User: The target is the lactose phosphotransferase system repressor, with this sequence: MLAEERLERITALVDERGTVSSSELMETLGASDSTVRRDLTRLAQEGRIVKVHGGARAVGAASRLSVVSMDQTVGEKLDVNLAQKTRIARFAASLIAPDDFVFIDAGSTTGCLAEAITETRATYVTNSIEIARTLVEKGCRVLLPAGEIKTVTGALVGEQTVETLRRFRFTVGFFGTNGATPDAGFTTPEAGEAFVKETALSHTLKPYVLCDSGKFSIVSPVAFAAFDAATALTDAVPEELAGYPNVVAVP
The starting design is an 88-residue minibinder: SDERRRIEAVLERLMDVDLDDLLDGRAGGDFDRLRRRFGSKAGGRAINTLYVRVRVFLARRPDVDPEEAAERIRREFRAVLDSLRARQ

Predicted complex (target, then binder):
Amino acid sequence: MLAEERLERITALVDERGTVSSSELMETLGASDSTVRRDLTRLAQEGRIVKVHGGARAVGAASRLSVVSMDQTVGEKLDVNLAQKTRIARFAASLIAPDDFVFIDAGSTTGCLAEAITETRATYVTNSIEIARTLVEKGCRVLLPAGEIKTVTGALVGEQTVETLRRFRFTVGFFGTNGATPDAGFTTPEAGEAFVKETALSHTLKPYVLCDSGKFSIVSPVAFAAFDAATALTDAVPEELAGYPNVVAVP
Amino acid sequence: SDERRRIEAVLERLMDVDLDDLLDGRAGGDFDRLRRRFGSKAGGRAINTLYVRVRVFLARRPDVDPEEAAERIRREFRAVLDSLRARQ
């Protein structure tokens, strides 16, 4: 069993049972005491479990809403996530035709899409200053909505942004997401961000959500679309989502 | 292009649509026209998902012929295809 696969099983067991002893983990996984101790130490350092005397306890469900910032502390995770995002982005770029009127959402995976785009004859609309710059540098025709630029993200949000987007009918749209589950749909941390995504997506003929496999089972505070509202492009489809035809692993 | 023609050949077999309707008046065919024919936003989303799955299937199997591809895809996605056909 691969180490990462074993860590995921430990996390799943702890989440299911609330508390699990080291002895239970040793027996269930067929692993040594030293292996389980190392695994629990790593998982605790990554914030995925809480170490307790002789075992582990689940991180509370509400704390999922604020866990995301840990990715910056692991260079190898960033490299893997970048590879996943690049695979998704390359396939997504291949879906753009010369006559398309394309919306590109702000986000890291959609940023990878902007880097992968080679179709310069399409017209692009984006609420991201960084994506707009990338596409302009490639010679693409780019439109920005009106509105206020949020300093932290470089994204346009607010009523004027939404009003501009309502005037458009996009043939293709690419959207980022922070969470993607069947019950909650596609979710994001902030209401202003969600409203922009929802407005643009509802005006898109062929909507795609770019969703690395780490986003499944995450629920952020605000839904912007139902789970069946778009084709989700991912690096891997989890076993529990195999019954959802709109969730597609890219090549 | 050869890739687009292979994809369209598979879709034609899956959807039981006339190739001329699929390719009518546009560079390389037009899924927007097909969506308008089915007349619903849910139907359009299903067609779009099918298009993506055909793209992925063929990308992984460059030598498979369109008839074999359509047969295998039909078995795999029967529920989606049945829903699309019911809306005609």
């Amino acid at each position: 069993m691969l180490a990462e696969e074993r860590l995921e099983r430990i996390t799943a067991l702890v989440d299911e049972r609330g508390t699990v002893s080291s002895s239970e983990l040793m027996e269930t996984l067929g692993a040594s005491d030293s292996t389980v101790r190392r695994d629990l130490t790593r998982l605790a350092q990554e914030g995925r479990i809480v170490k307790v005397h002789g075992g582990a306890r689940a991180v509370g469900a509400a704390s999922r809403l604020s866990v995301v910032s840990m990715d910056q502390t692991v260079g190898e995770k960033l490299d893997v996530n970048l590879a996943q995002k690049t695979r998704i982005a390359r396939f997504a770029a291949s879906l753009i035709a010369p006559d398309d009127f394309v919306f590109i959402d702000a986000g890291s995976t959609t940023g990878c899409l902007a880097e992968a785009i080679t179709e310069t004859r399409a017209t692009y609309v984006t609420n991201s200053i960084e994506i707009a710059r990338t596409l302009v540098e490639k010679g693409c025709r780019v439109l920005l909505p009106a509105g206020e630029i949020k300093t932290v993200t470089g994204a346009l949000v607010g009523e004027q942004t939404v009003e501009t987007l309502r005037r458009f009918r996009f043939t293709v749209g690419f959207f980022g997401t922070n969470g993607a589950t069947p019950d909650a749909g596609f979710t994001t941390p902030e209401a202003g961000e969600a409203f922009v995504k929802e407005t643009a997506l509802s005006h898109t003929l062929k909507p795609y959500v770019l969703c690395d496999s780490g986003k499944f089972s995450i629920v952020s505070p605000v839904a912007f679309a139902a789970f069946d509202a778009a084709t989700a492009l991912t690096d891997a489809v989890p076993e529990e989502l195999a019954g959802y035809p709109n969730v597609v692993a890219v090549p | 292009s050869d890739e687009r023609r292979r994809i369209e050949a598979v879709l034609e077999r899956l959807m039981d649509v006339d190739l001329d309707d699929l390719l009518d008046g546009r560079a390389g065919g037009d899924f927007d026209r097909l969506r308008r024919r089915f007349g619903s936003k849910a139907g359009g989303r299903a067609i779009n998902t099918l298009y993506v799955r055909v793209r992925v299937f063929l990308a992984r199997r460059p030598d498979v012929d369109p008839e074999e591809a359509a047969e295998r895809i039909r078995r795999e996605f029967r529920a989606v295809l049945d829903s699309l056909r019911a809306r005609q």
How does it sit on the target?

Advisor: Binder helix 4 lies against a patch that includes target F91, Y208, T231 and V248, with binder V52 in the middle. Binder R45, R53 and R60 hydrogen-bond to the surrounding target backbone. Every residue numbered above 88 here is the target's, and the rest are the binder's. All structures and binding outcomes are computed, with no experiment behind them.

User: Is the K41R, N48Y, R53L candidate predicted to retain less affinity than the starting design?

Advisor: Yes, far less, and it has no reliable pose. The edits replace the residues that hydrogen-bond to target Y208 and to the backbone of S202, P245 and V247. Leucine cannot donate arginine's bonds, and tyrosine may crowd its site. The start remains the parent sequence, the best so far on which each candidate builds.

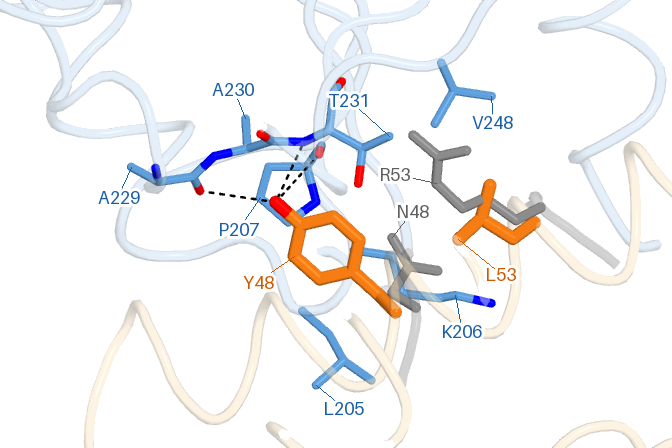
N48Y and R53L near target K206, T231 and V248, with old side chains gray, new ones orange and target residues blue. The close-ups each come from a single predicted structure, whose polar contacts are dashed; the text counts only contacts that most of the models share.

User: Are R45A, R60Y and V80G neutral for predicted binding?

Advisor: No, they are detrimental. Alanine loses R45's bond to the D228 backbone, and tyrosine rests on P251 in place of R60's bonds to A249 and V250. In helix 5, glycine gives up packing against P245. The pose shifts, and the missing hydrogen bonds plausibly contribute to the loss.

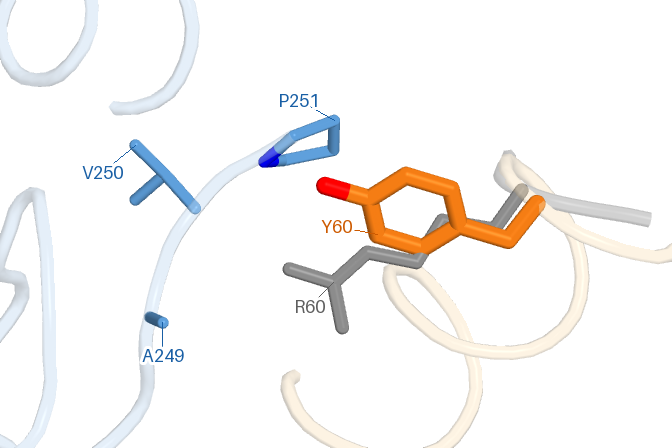
R60Y beside target A249, V250 and P251.

User: Do R35Q, K41N and R53E bring stronger predicted binding?

Advisor: No, modelled binding weakens. Q35 in helix 3 keeps target K206 but loses L205, and N41 has no stable contact. E53 still touches V248, but a carboxylate cannot donate hydrogen bonds to backbone carbonyls, which may matter here.

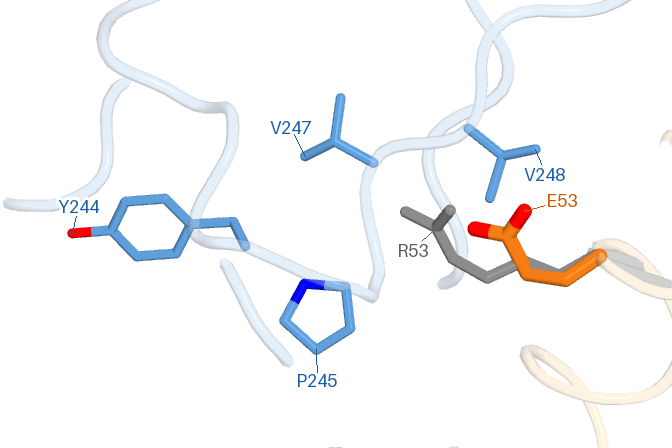
R53E near target P245, V247 and V248.

User: Does the E8Q, R55K, A59E candidate retain less predicted affinity than the parent sequence?

Advisor: No, it is predicted to hold more, and it becomes the parent sequence. K55 keeps arginine's F91 contact and S94 hydrogen bond, adding packing against S94 and L95. E59 reaches F91 as well as P251. Q8 in helix 1 makes no lasting contact. Fuller coverage of this largely nonpolar patch may outweigh R60's lost bond to V250.

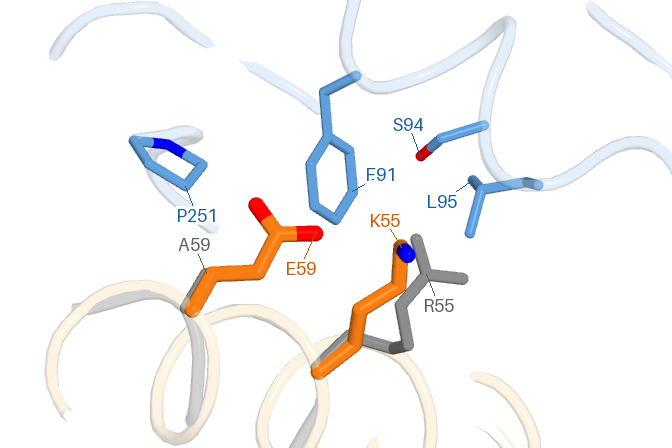
R55K and A59E against target F91, S94, L95 and P251.

User: Is R45Y a neutral edit as far as binding goes?

Advisor: No, it is predicted to be detrimental. Tyrosine lies against target P245 and N246, abandoning the D228 backbone bond and the A229 contact. Since the edit stands alone, it suggests that arginine's reach to that loop is worth more than the new aromatic packing.

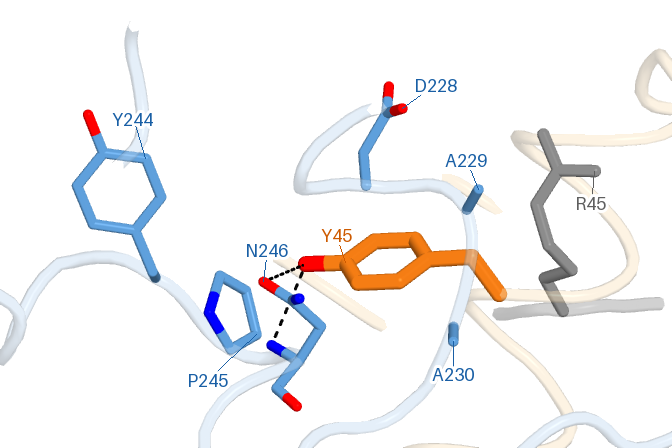
R45Y with target D228, A229, P245 and N246.

User: Do A27L, N48K and V52E strengthen modelled binding?

Advisor: No, predicted binding weakens sharply, and no dependable pose emerges. In the parent sequence, loop residue A27 touches target D99. Likelier causes are the charge E52 would bury near F91 and V248, and repulsion between K48 and target K206.

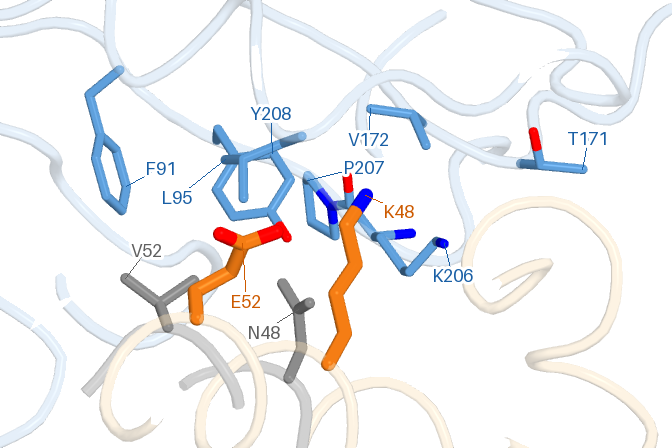
V52E and N48K laid onto the earlier pose, near target F91, K206 and Y208.

User: Is the R45K, N48F, R53Y candidate expected to retain less affinity?

Advisor: Yes, much less, and its placement is uncertain. Three hydrogen-bonding residues of helix 4 change together. Phenylalanine cannot hydrogen-bond to target Y208, while lysine and tyrosine may fail to reproduce the arginines' bonds to the target backbone.

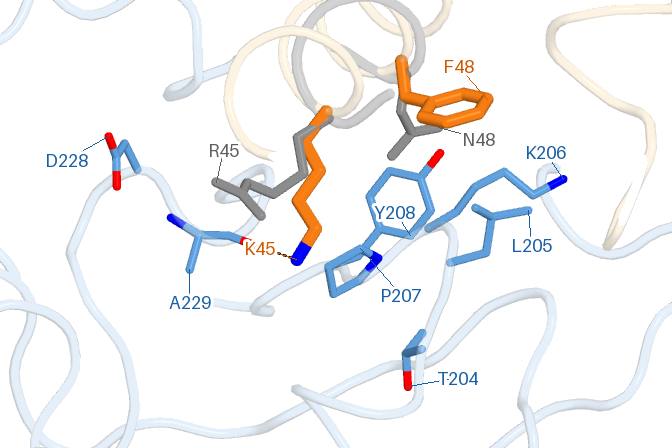
R45K and N48F near target K206, Y208 and D228.

User: Are E12D, Y51R and R72Q neutral for binding?

Advisor: No, they are predicted to be beneficial, and all three enter the parent sequence. Y51 only grazes target L95, whereas R51 sits near the like-charged K206. D12 and Q72 have no stable target contact. The pose shifts: T49 gains P245 and N246, and R60 regains its V250 bond, while the R53 bond to V247, the K55 bond to S94 and V80's packing on P245 go. These contacts do not clearly explain the gain.

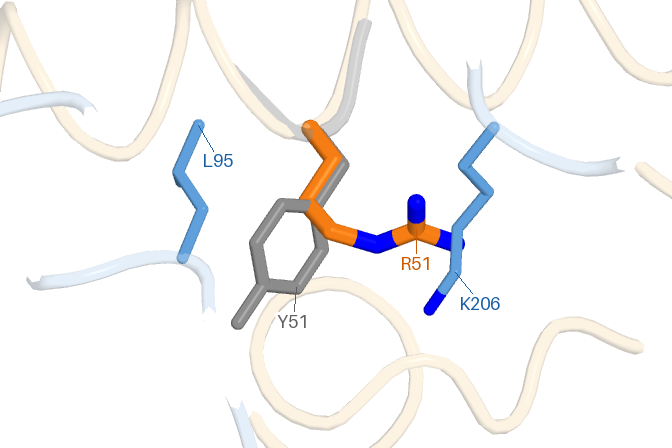
Y51R with target L95 and K206.

User: Do R33E, N48E and R60Q bring stronger predicted binding than the parent sequence?

Advisor: No, computed binding weakens. E48 keeps the Y208 hydrogen bond and even adds a salt bridge to target K206, while E33 in helix 3 has no steady partner. The shorter Q60 touches P251 but loses the backbone bonds to A249 and V250, a plausible cost.

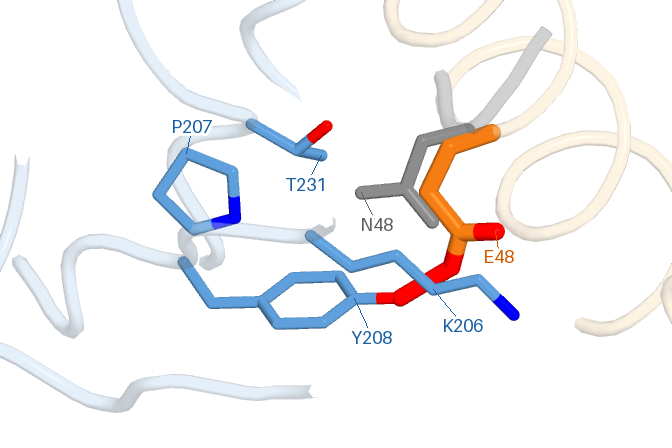
N48E beside target K206, Y208 and T231.

User: Does the T49A, K55R, V56Q candidate retain less modelled affinity?

Advisor: Yes, far less, with no trustworthy pose. Alanine lacks the hydroxyl that bonds to target T231, and glutamine puts a polar amide where V56 meets F91, V248 and P251. Both seem more disruptive than restoring R55, which the starting design accommodates.

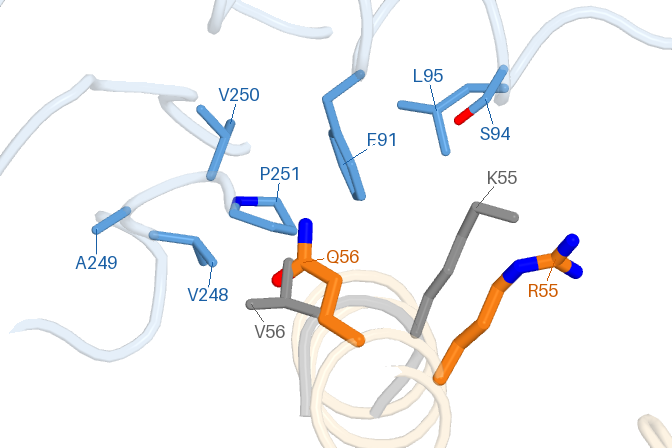
V56Q and K55R laid onto the earlier pose, near target F91, S94 and P251.

User: Are E59Q, V80A and S83Y neutral edits for binding?

Advisor: No, they are predicted to be strongly detrimental. Q59 keeps glutamate's contacts with F91 and P251, but positions 80 and 83 in helix 5 both lose touch with P245. N48, T49 and V52 also lose some packing, so the helix 5 edits may unsettle the central interface.

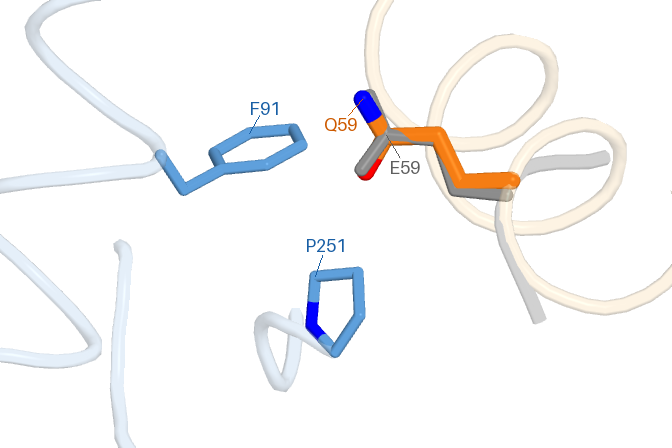
E59Q against target F91 and P251.

User: Do V52I, K55M and E59D produce stronger computed binding?

Advisor: No, predicted binding weakens. I52 adds target L95 to valine's contacts, but M55 keeps only L95 and the shorter D59 only P251, so both leave F91. K41 gains a bond to S202, while R45 loses D228, and V56 and R60 lose P251. Thinner packing around F91 and P251 may be responsible.

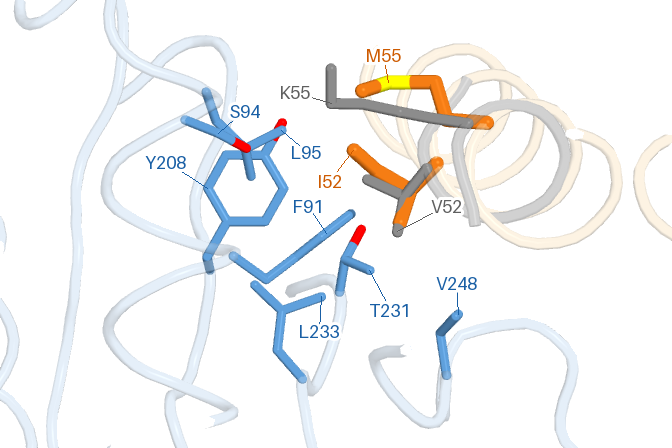
V52I and K55M among target F91, L95, Y208 and V248.

User: Is the R6E, N48E, T49W candidate predicted to retain less affinity?

Advisor: Yes, much less, and it cannot be placed with confidence. R6 in helix 1 has no stable contact, and E48 allows a pose in an earlier candidate. Suspicion therefore falls on tryptophan, probably too bulky for threonine's place between target T231, P245 and N246.

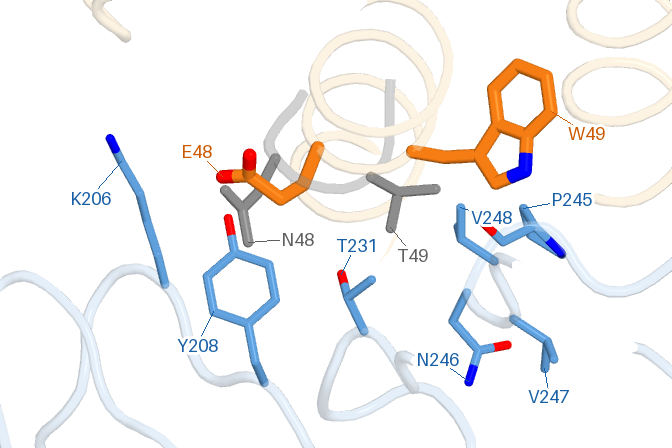
N48E and T49W near target K206, T231, P245 and N246.

User: Are R45L, N48R and R60Y neutral as far as binding goes?

Advisor: No, they are modelled as highly detrimental, leaving no credible pose. The arginines that bond to the backbone of target D228, A249 and V250 are gone, and R48 would bring a positive charge close to K206. Any of these could contribute.

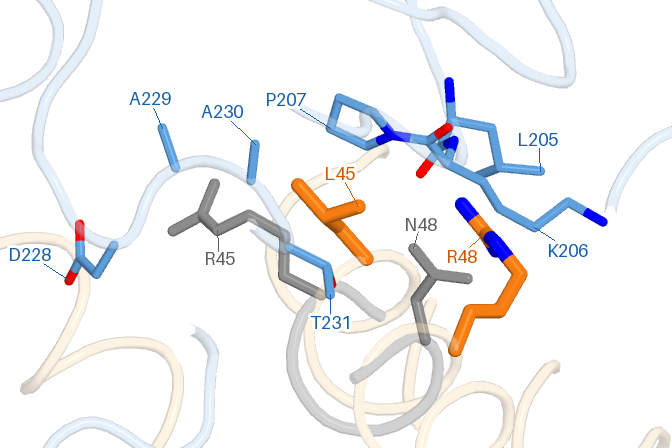
N48R and R45L laid onto the earlier pose, near target K206, D228 and A229.

User: Do T49N, V52F and V56L bring stronger predicted binding?

Advisor: No, modelled binding weakens greatly, and the pose is unresolved. All three edits enlarge small, beta-branched residues that lie against target T231, F91 or V248. The extra bulk probably holds helix 4 off the surface.

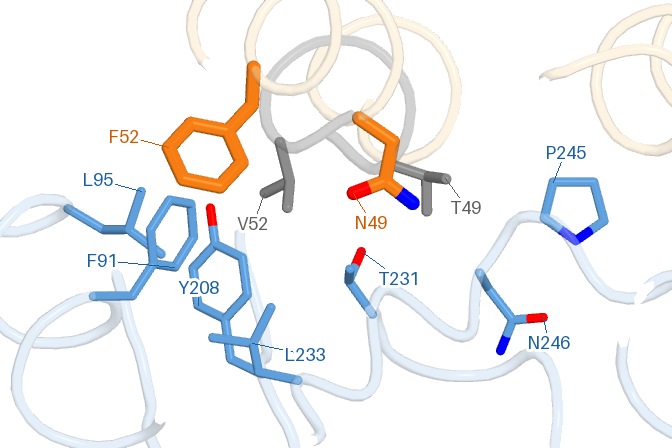
V52F and T49N laid onto the earlier pose, near target F91, Y208 and T231.

User: Does the R51Q, R53A, R60E candidate retain less computed affinity?

Advisor: Yes, far less, without a reliable pose. Q51 removes the like charge near target K206, but alanine and glutamate cannot replace the arginines' bonds to the backbone of P245, A249 and V250. That loss likely dominates.

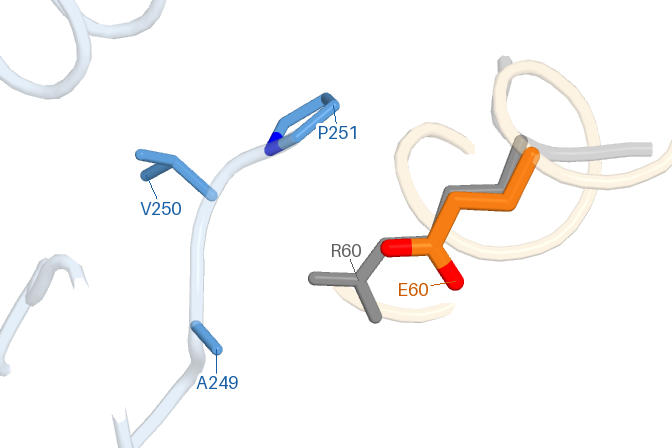
R60E beside target A249, V250 and P251.

User: Is A79L a neutral edit for binding?

Advisor: No, it is predicted to be beneficial, and it joins the parent sequence. Alanine in helix 5 only brushes target P245, whereas leucine packs against the proline ring. T49 also gains a backbone hydrogen bond to T231, and V52 reaches L233, suggesting that the added nonpolar contact helps seat helix 4.

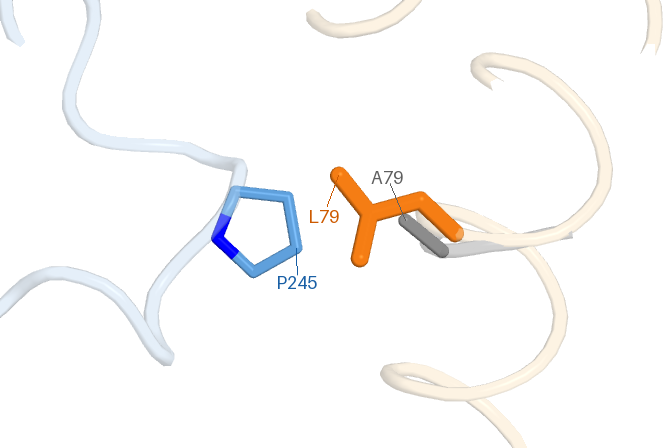
A79L against target P245.

User: Which design is best overall?

Advisor: It is the candidate that adds that leucine: SDERRRIQAVLDRLMDVDLDDLLDGRAGGDFDRLRRRFGSKAGGRAINTLRVRVKVFLERRPDVDPEEAAEQIRREFRLVLDSLRARQ
It carries E8Q, E12D, Y51R, R55K, A59E, R72Q and A79L. Its predicted binding is far better than the start's, and its interface is confidently modelled, including a salt bridge from binder R87 to target D228.

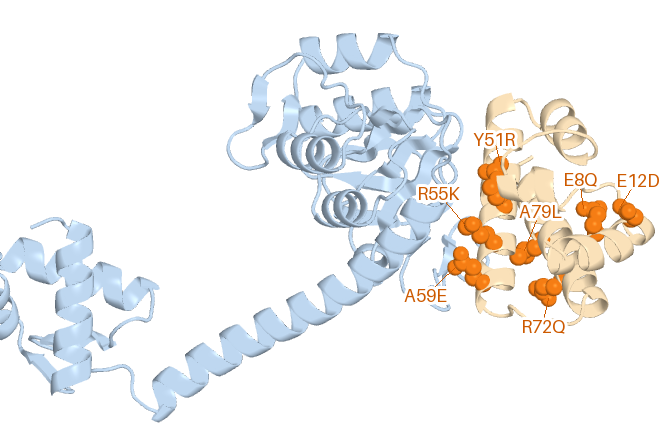
The final complex, with the target pale blue, the binder pale orange and side chains that differ from the start as orange spheres.

User: What does this target want from a binder?

Advisor: The predictions favor a helix with compact side chains at its center: nonpolar V52 and V56 against target F91, with N48 and T49 hydrogen-bonding to Y208 and T231. Around them, they favor arginines at 45, 53 and 60, long donors that reach exposed target backbone. K55 and E59 cover the area around F91, while L79 and S83 meet P245 from the neighboring helix.

The predictions disfavor bulk or buried charge in the center, aromatic or positive residues at 48, and replacing those three arginines. Only R45Y and A79L are tested alone, so the other preferences are inferred from combined edits.